The starting design was a nanobody (VHH) set against a bacterial lipocalin-like domain-containing protein.

Target: MKWILALMAVSALTASAADISGNWKATAEGPNGAMERTFVFKVEGNKVTGESNSSMMGKSTISDGKVEGDTVTFTLNGKFGDQEVKLNYKGKINGNEIKFSSEMAGGGGGGAPIEWTAKKQ

Starting nanobody: QVQLVESGGALVQPGGSLRLSCAASGFTLRFSVVRWYRQAPGKEREWVAGMLYGSGITSYEDSVKGRFTISRDDARNTVYLQMNSLKPEDTAVYYCNVYGGKEYWGQGTQVTVSS

The two are predicted to dock like this:
């Protein structure tokens, strides 16, 4: 008599990625007043793509974007004149609001991270 | 009250150097984008150089690369434009422009390069 061992398939619980797809407006308070930036996100699985616009750097594109649970991270690739500028964003999602922090990629640069509040439009 | 005051414009010979200053009051340059523009007589204002102040990243219009250098002094809330190897075509009024939530312009400083 052969005993048939039932193979128990353990399904790994993957954190459900929040769907932040759409248009967002972000503001950051500074000593000279509020700065503004817009985002257009597209989420496919846990991957985030899209673009951003600001008066400081114009259009920027998203790379290495992902959502895991309520956390979103990405690199924003922009230009300042002929210089490439890369900013790392990390955000906590709460419904139609994301709290971002941003800083220069590579750790060089002279300043504290910028804190943003983004609202879905 | 926000003010930007450019200074350091002068008459110089070709090949000479000048250092322009943009001093800010009522506004913190450390948290801004700073740009220099220039306007020659009868021409439109054109971008010359800029600094993304927080990171220190700088960029230059092609005709001034290697000759002009933008720098900063946080303690004096001032941005500088060091202009070397000046040419007659650099003759213009130079303007400081800042953005850090709102945009401001200075009144300009005259640079004249002539023999």
């Amino acid at each position: 008599m052969k005993w048939i061992l039932a193979l128990m398939a353990v399904s790994a619980l993957t954190a459900s990625a929040a769907d932040i797809s759409g248009n967002w407006k972000a503001t950051a308070e500074g000593p000279n007043g509020a700065m503004e930036r817009t985002f257009v996100f597209k989420v496919e699985g846990n991957k985030v793509t899209g673009e951003s616009n600001s008066s400081m750097m114009g259009k920027s594109t998203i790379s290495d974007g992902k959502v895991e649970g309520d956390t979103v991270t990405f690199t924003l690739n922009g230009k300042f004149g002929d210089q490439e500028v890369k900013l790392n964003y990390k955000g906590k999602i709460n419904g139609n609001e994301i709290k971002f922090s941003s800083e220069m990629a590579g750790g060089g640069g002279g300043g504290a991270p910028i804190e943003w509040t983004a609202k879905k439009q | 009250q926000v003010q930007l005051v450019e200074s350091g414009g002068a008459l110089v010979q070709p090949g000479g150097s000048l250092r322009l200053s943009c001093a800010a009051s009522g506004f913190t340059l450390r948290f801004s984008v700073v740009r220099w523009y220039r306007q020659a007589p009868g021409k439109e204002r054109e971008w010359v150089a800029g600094m993304l102040y927080g990171s220190g990243i700088t960029s230059y219009e092609d005709s001034v690369k290697g000759r002009f250098t933008i720098s900063r002094d946080d303690a004096r809330n001032t941005v500088y434009l060091q202009m070397n190897s000046l040419k007659p075509e650099d003759t213009a009024v130079y303007y400081c422009n800042v953005y850090g939530g709102k945009e401001y312009w200075g009144q300009g400083t005259q640079v004249t390069v002539s023999s």

Numbering runs sequentially along each chain, with no antibody scheme. Every structure and every change in binding here came from prediction, not experiment.

In CDR1, Phe27, Thr28 and Phe31 lay against the target's Pro31–Asn32 loop, while Val33 reached Met56 and Phe80, and Arg35 hydrogen-bonded to the Met56 backbone. In CDR2, Leu52, Ser55 and Ile57 covered a largely hydrophobic patch formed by the target's Phe80, Gln83, Val85 and Met104. The binder's Ser59 and framework Lys65 made polar contacts around target Asp82, and CDR3's Tyr99 rested on target Ser55 and Met56.

## Variant 1: S32G/Y99L

Ser32 in CDR1 only grazed target Met56, while Tyr99 lay against both Ser55 and Met56. The calculation disfavored the pair. Leu99 kept the same partners, but Arg35 lost its hydrogen bond and CDR1 traded Thr28's contacts for others. Those lost bonds may have outweighed the new packing.

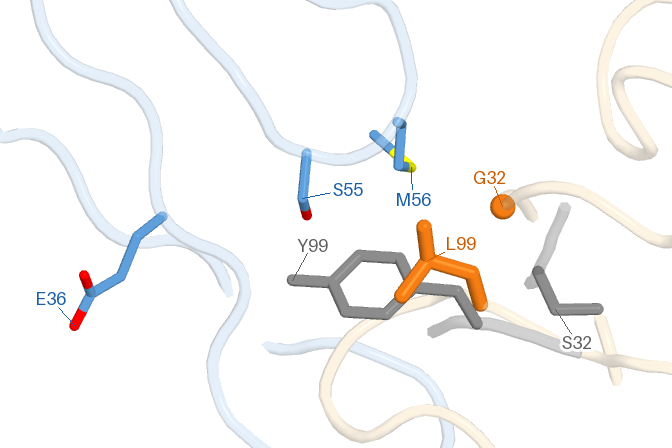
Y99L and S32G near target Ser55 and Met56, with old side chains in gray, new ones in orange and target residues in blue. These views use one predicted model apiece and draw its polar contacts as dashes; the description keeps to bonds found in a majority of the models.

## Variant 2: G50F/G101I

Gly50 in CDR2 sat at the edge of target Phe80, and Gly101 in CDR3 brushed Ala34 and Met35. This variant was strongly disfavored, with no reliable binding mode predicted. One possibility is that a ring at position 50 crowded Phe80.

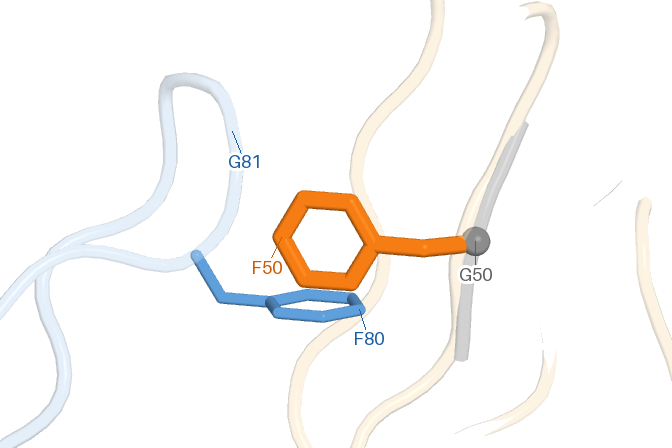
G50F near target Phe80 and Gly81, overlaid on the earlier design's pose.

## Variant 3: T28I/G101I

G101I came up again, now with a substitution at Thr28, which touched target Pro31 and made a backbone hydrogen bond to Asn32. The calculation favored this variant, and it became the current lead. Ile28 kept the backbone bond, and Ile101 lay along the target from Asn32 to Met35. That added packing may have helped, though either substitution could be responsible. Ile101 was evidently tolerable, pointing to G50F as the trouble in variant 2.

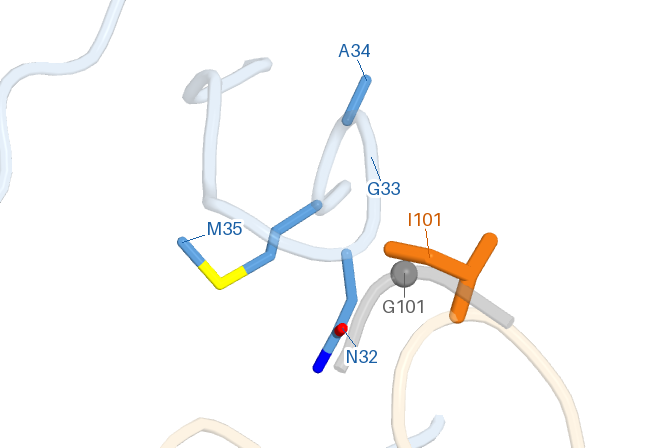
G101I beside target Asn32, Gly33, Ala34 and Met35.

## Variant 4: G50H/M51V

The binder's Gly50 and Met51 both made only glancing contact with target Phe80. Replacing them was heavily disfavored, and the complex could not be modelled with confidence. A second ring at position 50 had fared like the first, suggesting little room there, though Val51 may have contributed.

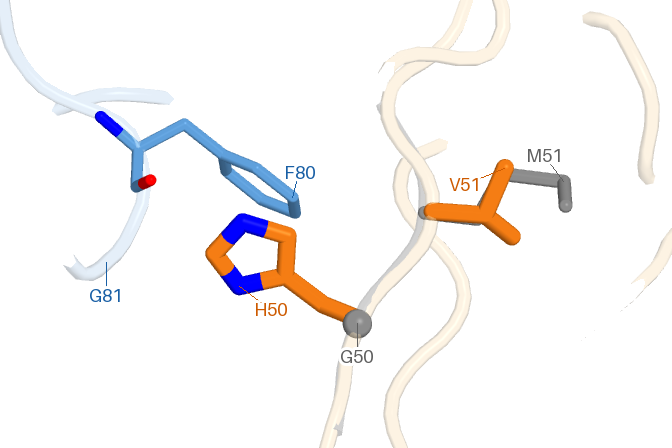
G50H and M51V near target Phe80 and Gly81, overlaid on the earlier design's pose.

## Variant 5: G54E/Y99L

Gly54 in CDR2 skimmed target Gly109. In the current lead, Tyr99 hydrogen-bonded to target Ser55 and packed against it and Met56. The variant was disfavored. Glu54 reached Gly111, but Leu99 made little contact, and Arg35 again lost its bond to Met56. Leucine has no side-chain hydrogen-bonding group, a likely drawback next to a serine.

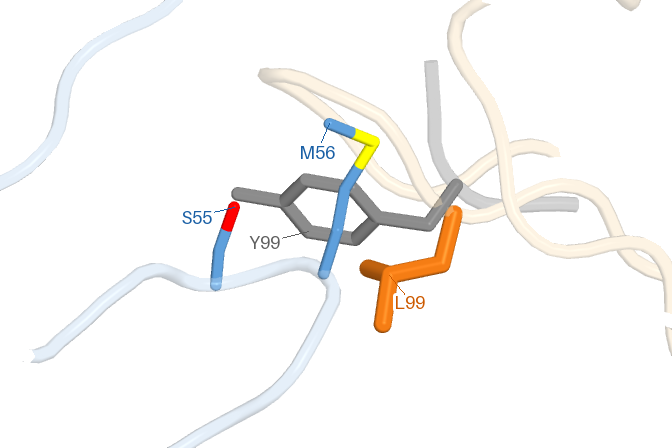
Y99L beside target Ser55 and Met56.

## Variant 6: S55R/G100I

The binder's Ser55 lightly touched target Met104, Gly108 and Gly109, and Gly100 just reached Met56. The calculation was essentially indifferent, so the current lead stood. Arg55 met Gly110 and Ile100 met Asn32, but Phe27 came off Asn32 and Ile101 off Gly33. Gains and losses seem to have cancelled.

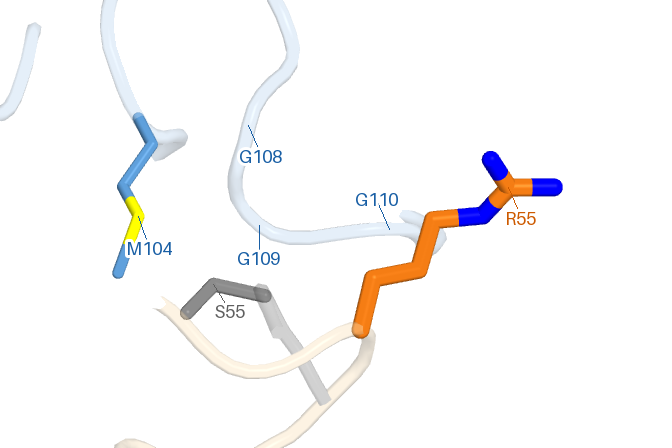
S55R near target Met104 and Gly108 to Gly110.

## Variant 7: F27Y/R35Y

Phe27 leaned on target Asn32, and Arg35 bonded to the Met56 backbone. The two tyrosines were disfavored by the calculation. Tyr27 stayed on Asn32, but Tyr35 lay against Phe80 without arginine's bond, and Tyr99 lost its own to Ser55. Aromatic packing was apparently a poor exchange for those polar contacts.

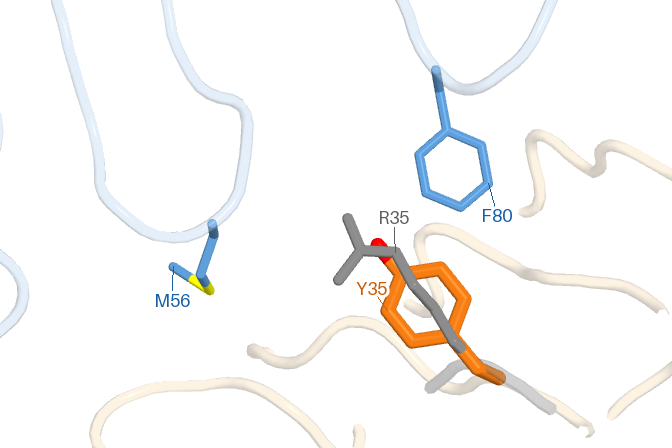
R35Y with target Met56 and Phe80.

## Variant 8: G50P/Y53R

Gly50 bordered target Phe80, while Tyr53 in CDR2 packed against Met56 and Ile114. This pair was disfavored by a wide margin and gave no trustworthy pose. Proline may have distorted the strand leading into CDR2, and arginine put a charge against two hydrophobic side chains. Either could have been enough.

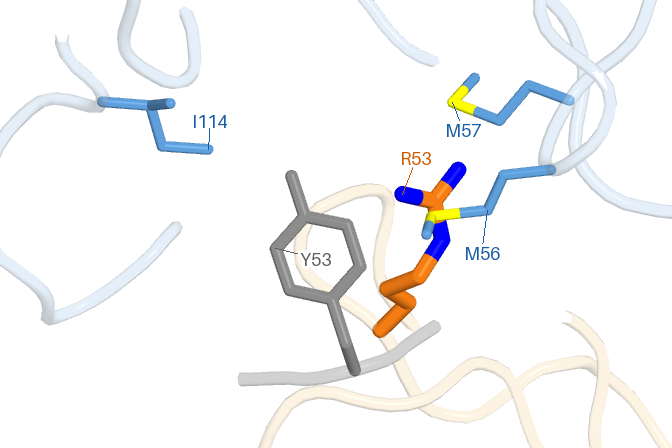
Y53R near target Met56, Met57 and Ile114, overlaid on the earlier design's pose.

## Variant 9: I28L/L52R/S55G

Ile28 made its backbone bond to target Asn32, Leu52 nestled against Met57, Phe80 and Val85, and the binder's Ser55 lay loosely by Met104. The calculation strongly disfavored the combination, leaving its placement uncertain. L52R is the likeliest culprit, since that nonpolar patch offers nothing to balance a charge, but it was not tested alone.

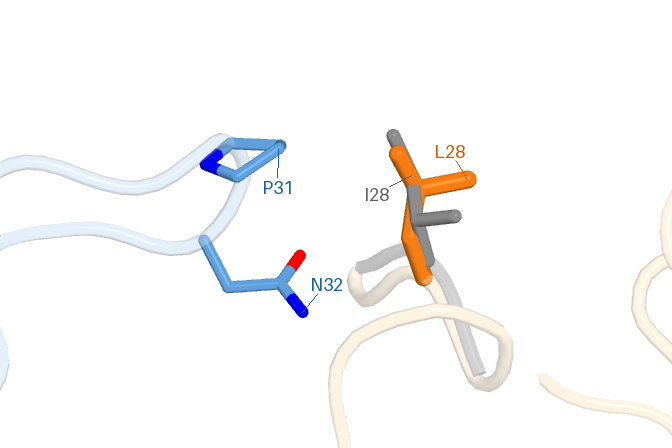
I28L near target Pro31 and Asn32, overlaid on the earlier design's pose.

## Variant 10: F31L/R35A/S55Q

Phe31 covered target Pro31 and made a backbone bond to Asn32, Arg35 held the Met56 backbone, and the binder's Ser55 made only light contacts. This variant was sharply disfavored, and no dependable complex emerged. Removing both the ring on Pro31 and arginine's hydrogen-bond donor probably weakened two anchors at once.

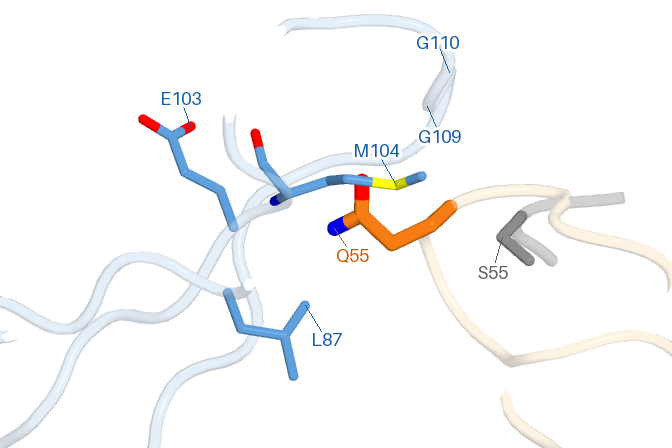
S55Q near target Met104, Gly109 and Gly110.

## Variant 11: F31W/Y99N/I101G

Phe31 sat on target Pro31, Tyr99 engaged Ser55 and Met56, and Ile101 spanned Asn32 to Met35. The three substitutions were favored by the calculation and formed the new current lead. Trp31 stayed on Pro31, and Asn99 hydrogen-bonded to both the side chain and backbone of Ser55 while still touching Met56. A compact amide seems well matched to that loop, and a broad indole suits a proline, though neither effect was isolated. Gly101 gave up most of isoleucine's contact, so that packing was dispensable here.

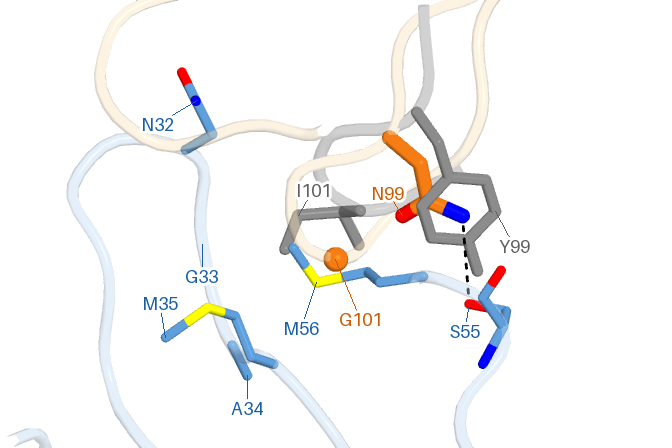
I101G and Y99N with target Asn32 to Met35, Ser55 and Met56.

## Variant 12: R35H/N99R

Arg35 and Asn99 both hydrogen-bonded to the target's Ser55–Met56 loop. The calculation disfavored changing them. His35 rested on Phe80 and Arg99 hardly reached the loop, although Ser32 gained a bond to Asn32. Histidine was probably too short to stand in for Arg35, and arginine too long for Asn99's place.

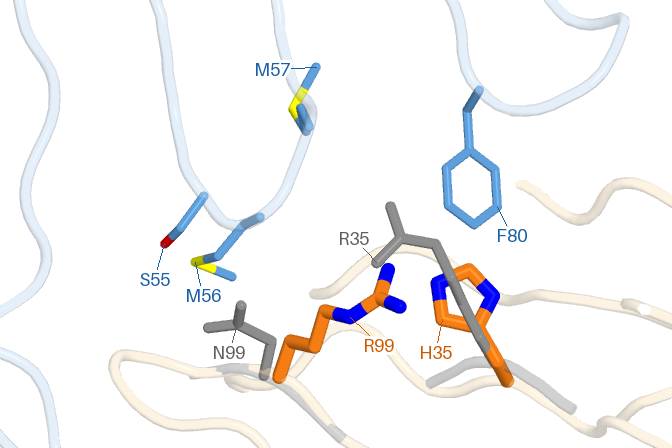
R35H and N99R with target Ser55, Met56, Met57 and Phe80.

## Variant 13: G54N/G100R

Gly54 lay near target Gly109, and Gly100 lightly touched Asn32 to Met35 and Met56. The variant was strongly disfavored. Neither new side chain made a firm contact, and Ser59 lost its bond to the Phe80 backbone. These modest changes do not fully explain so large a drop.

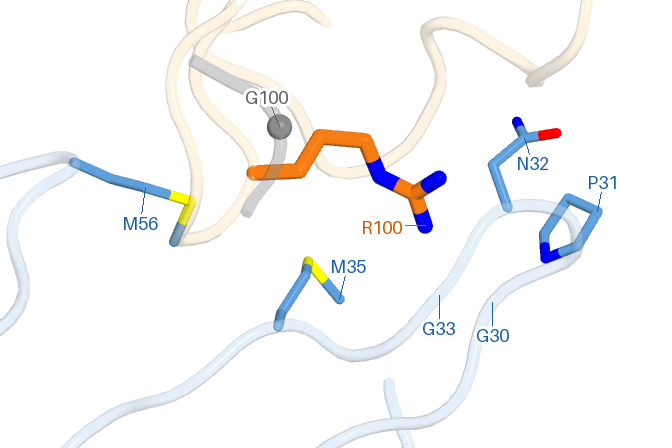
G100R near target Gly30 to Gly33, Met35 and Met56.

## Variant 14: R30S/N99Y/K102G

Arg30 in CDR1 and Lys102 in CDR3 had no lasting contact with the target, whereas Asn99 was bonded to Ser55. This set was disfavored by the calculation. Ser30 and Gly102 stayed clear of the target, and the restored Tyr99 packed on Ser55 and Met56 without hydrogen bonding. That supported a preference for asparagine, though removing two positive charges may also have mattered.

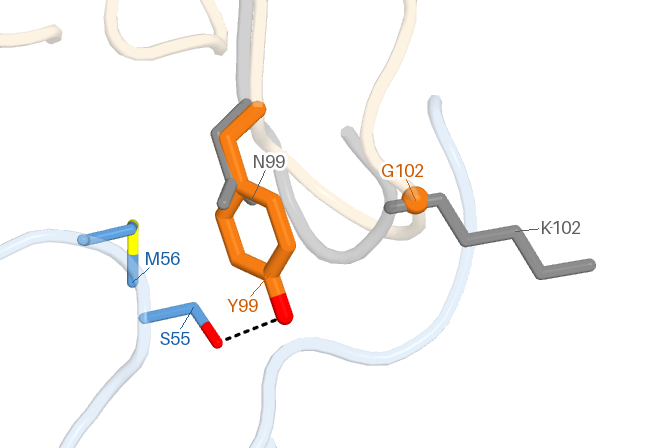
N99Y and K102G with target Ser55 and Met56.

## Variant 15: I28T/R30G/N99L

Ile28 had its backbone bond to target Asn32, Arg30 had no stable partner, and Asn99 held Ser55. The calculation came out against the variant. Thr28 merely grazed Pro31, Leu99 kept only Met56, and framework Trp47 left Gly81. Extra packing by Phe27 and Trp31 apparently did not make up for the missing hydrogen bonds.

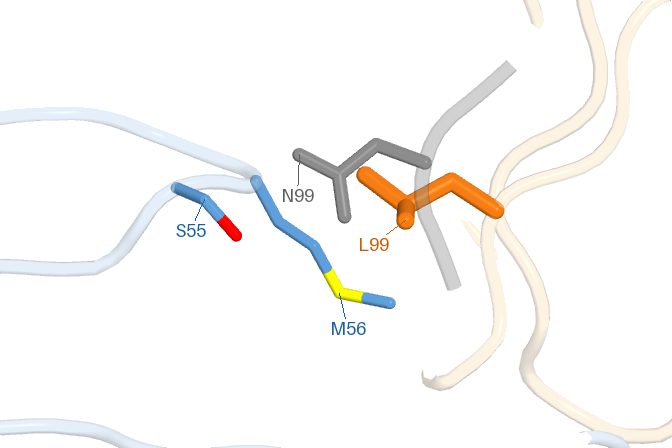
N99L beside target Ser55 and Met56.

## Variant 16: I28N/N99D

These substitutions replaced Ile28, bonded through its backbone to target Asn32, and Asn99, bonded to Ser55. They were disfavored. Asn28 kept its bond and added contact with Pro31, while Asp99 held the Ser55 side chain but lost the backbone. Aspartate has asparagine's shape without its amide NH₂, so the missing donor is a plausible cause.

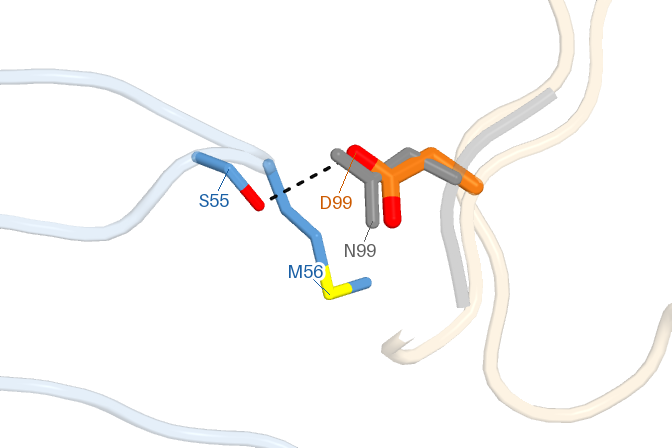
N99D beside target Ser55 and Met56.

## Variant 17: G54F/S59N

Gly54 bordered target Gly109. Ser59 packed against Phe80 and Gly81 and hydrogen-bonded to the Phe80 backbone and to Asp82. The calculation disfavored this pair. Phe54 found Ile114 and CDR1 picked up contacts, but Asn59 lost the Asp82 bonds and Trp47 came off Gly81. A small hydroxyl probably fits this turn better, although every variant replacing Gly54 had also been disfavored.

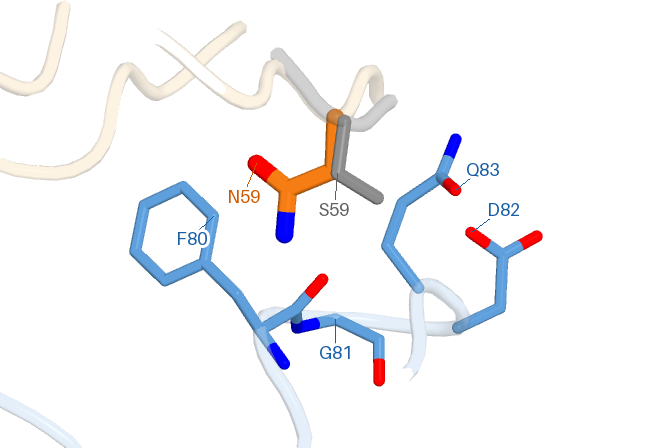
S59N beside target Phe80, Gly81, Asp82 and Gln83.

## Variant 18: F27L/G56N

Phe27 rested on target Asn32, and Gly56 in CDR2 had no consistent contact. The calculation favored the variant, making it the current lead. Leu27 remained on Asn32, Asn56 stayed off the target, and Ser32 gained a hydrogen bond to Asn32. The smaller leucine may have let CDR1 settle closer, but an indirect effect of Asn56 on CDR2 cannot be excluded.

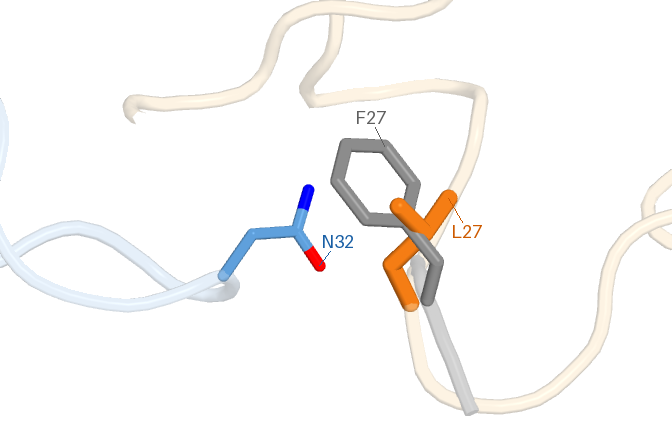
F27L beside target Asn32.

## The resulting design

Variant 18 was the best overall. It carried F27L/T28I/F31W/G56N/Y99N, with position 101 back at glycine. The calculation favored it far above the starting design and predicted its interface with confidence.

Final nanobody: QVQLVESGGALVQPGGSLRLSCAASGLILRWSVVRWYRQAPGKEREWVAGMLYGSNITSYEDSVKGRFTISRDDARNTVYLQMNSLKPEDTAVYYCNVNGGKEYWGQGTQVTVSS

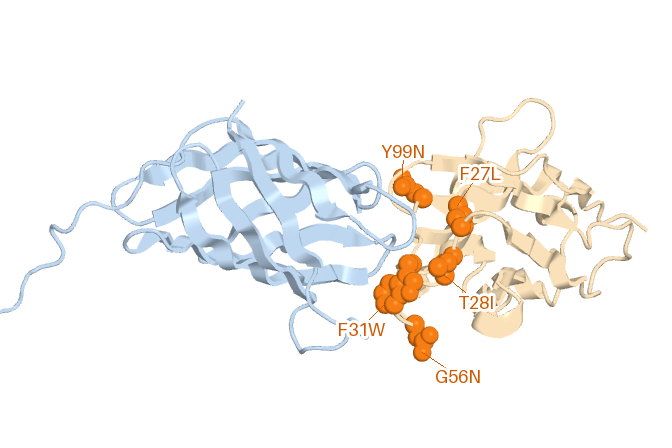
The whole final complex, with the target in pale blue, the binder in pale orange and side chains that differ from the start as orange spheres.

## What this target wants from a binder

The predictions favored hydrogen bonds to the target's exposed loops around a hydrophobic center. At the Ser55–Met56 loop, that meant a long donor at binder position 35 (arginine) and a short, neutral amide at 99 (asparagine). At Pro31–Asn32, the best design had an aromatic at 31, aliphatic side chains at 27 and 28, and a bond from Ser32. Binder Val33, Leu52, Tyr53 and Ile57 covered the target's Met56, Met57, Phe80, Val85, Met104 and Ile114, while the small Ser59, Trp47 and the Lys65 salt bridge held the turn from Phe80 to Asp82.

Because substitutions always came in groups, the preferences at single positions remain inferences. The predictions argued against replacing Gly50 or Gly54, putting arginine at 52, 53 or 100, and giving up the hydrogen bonds from 35, 59 or 99. Added packing did little for predicted binding when it came at the cost of those bonds.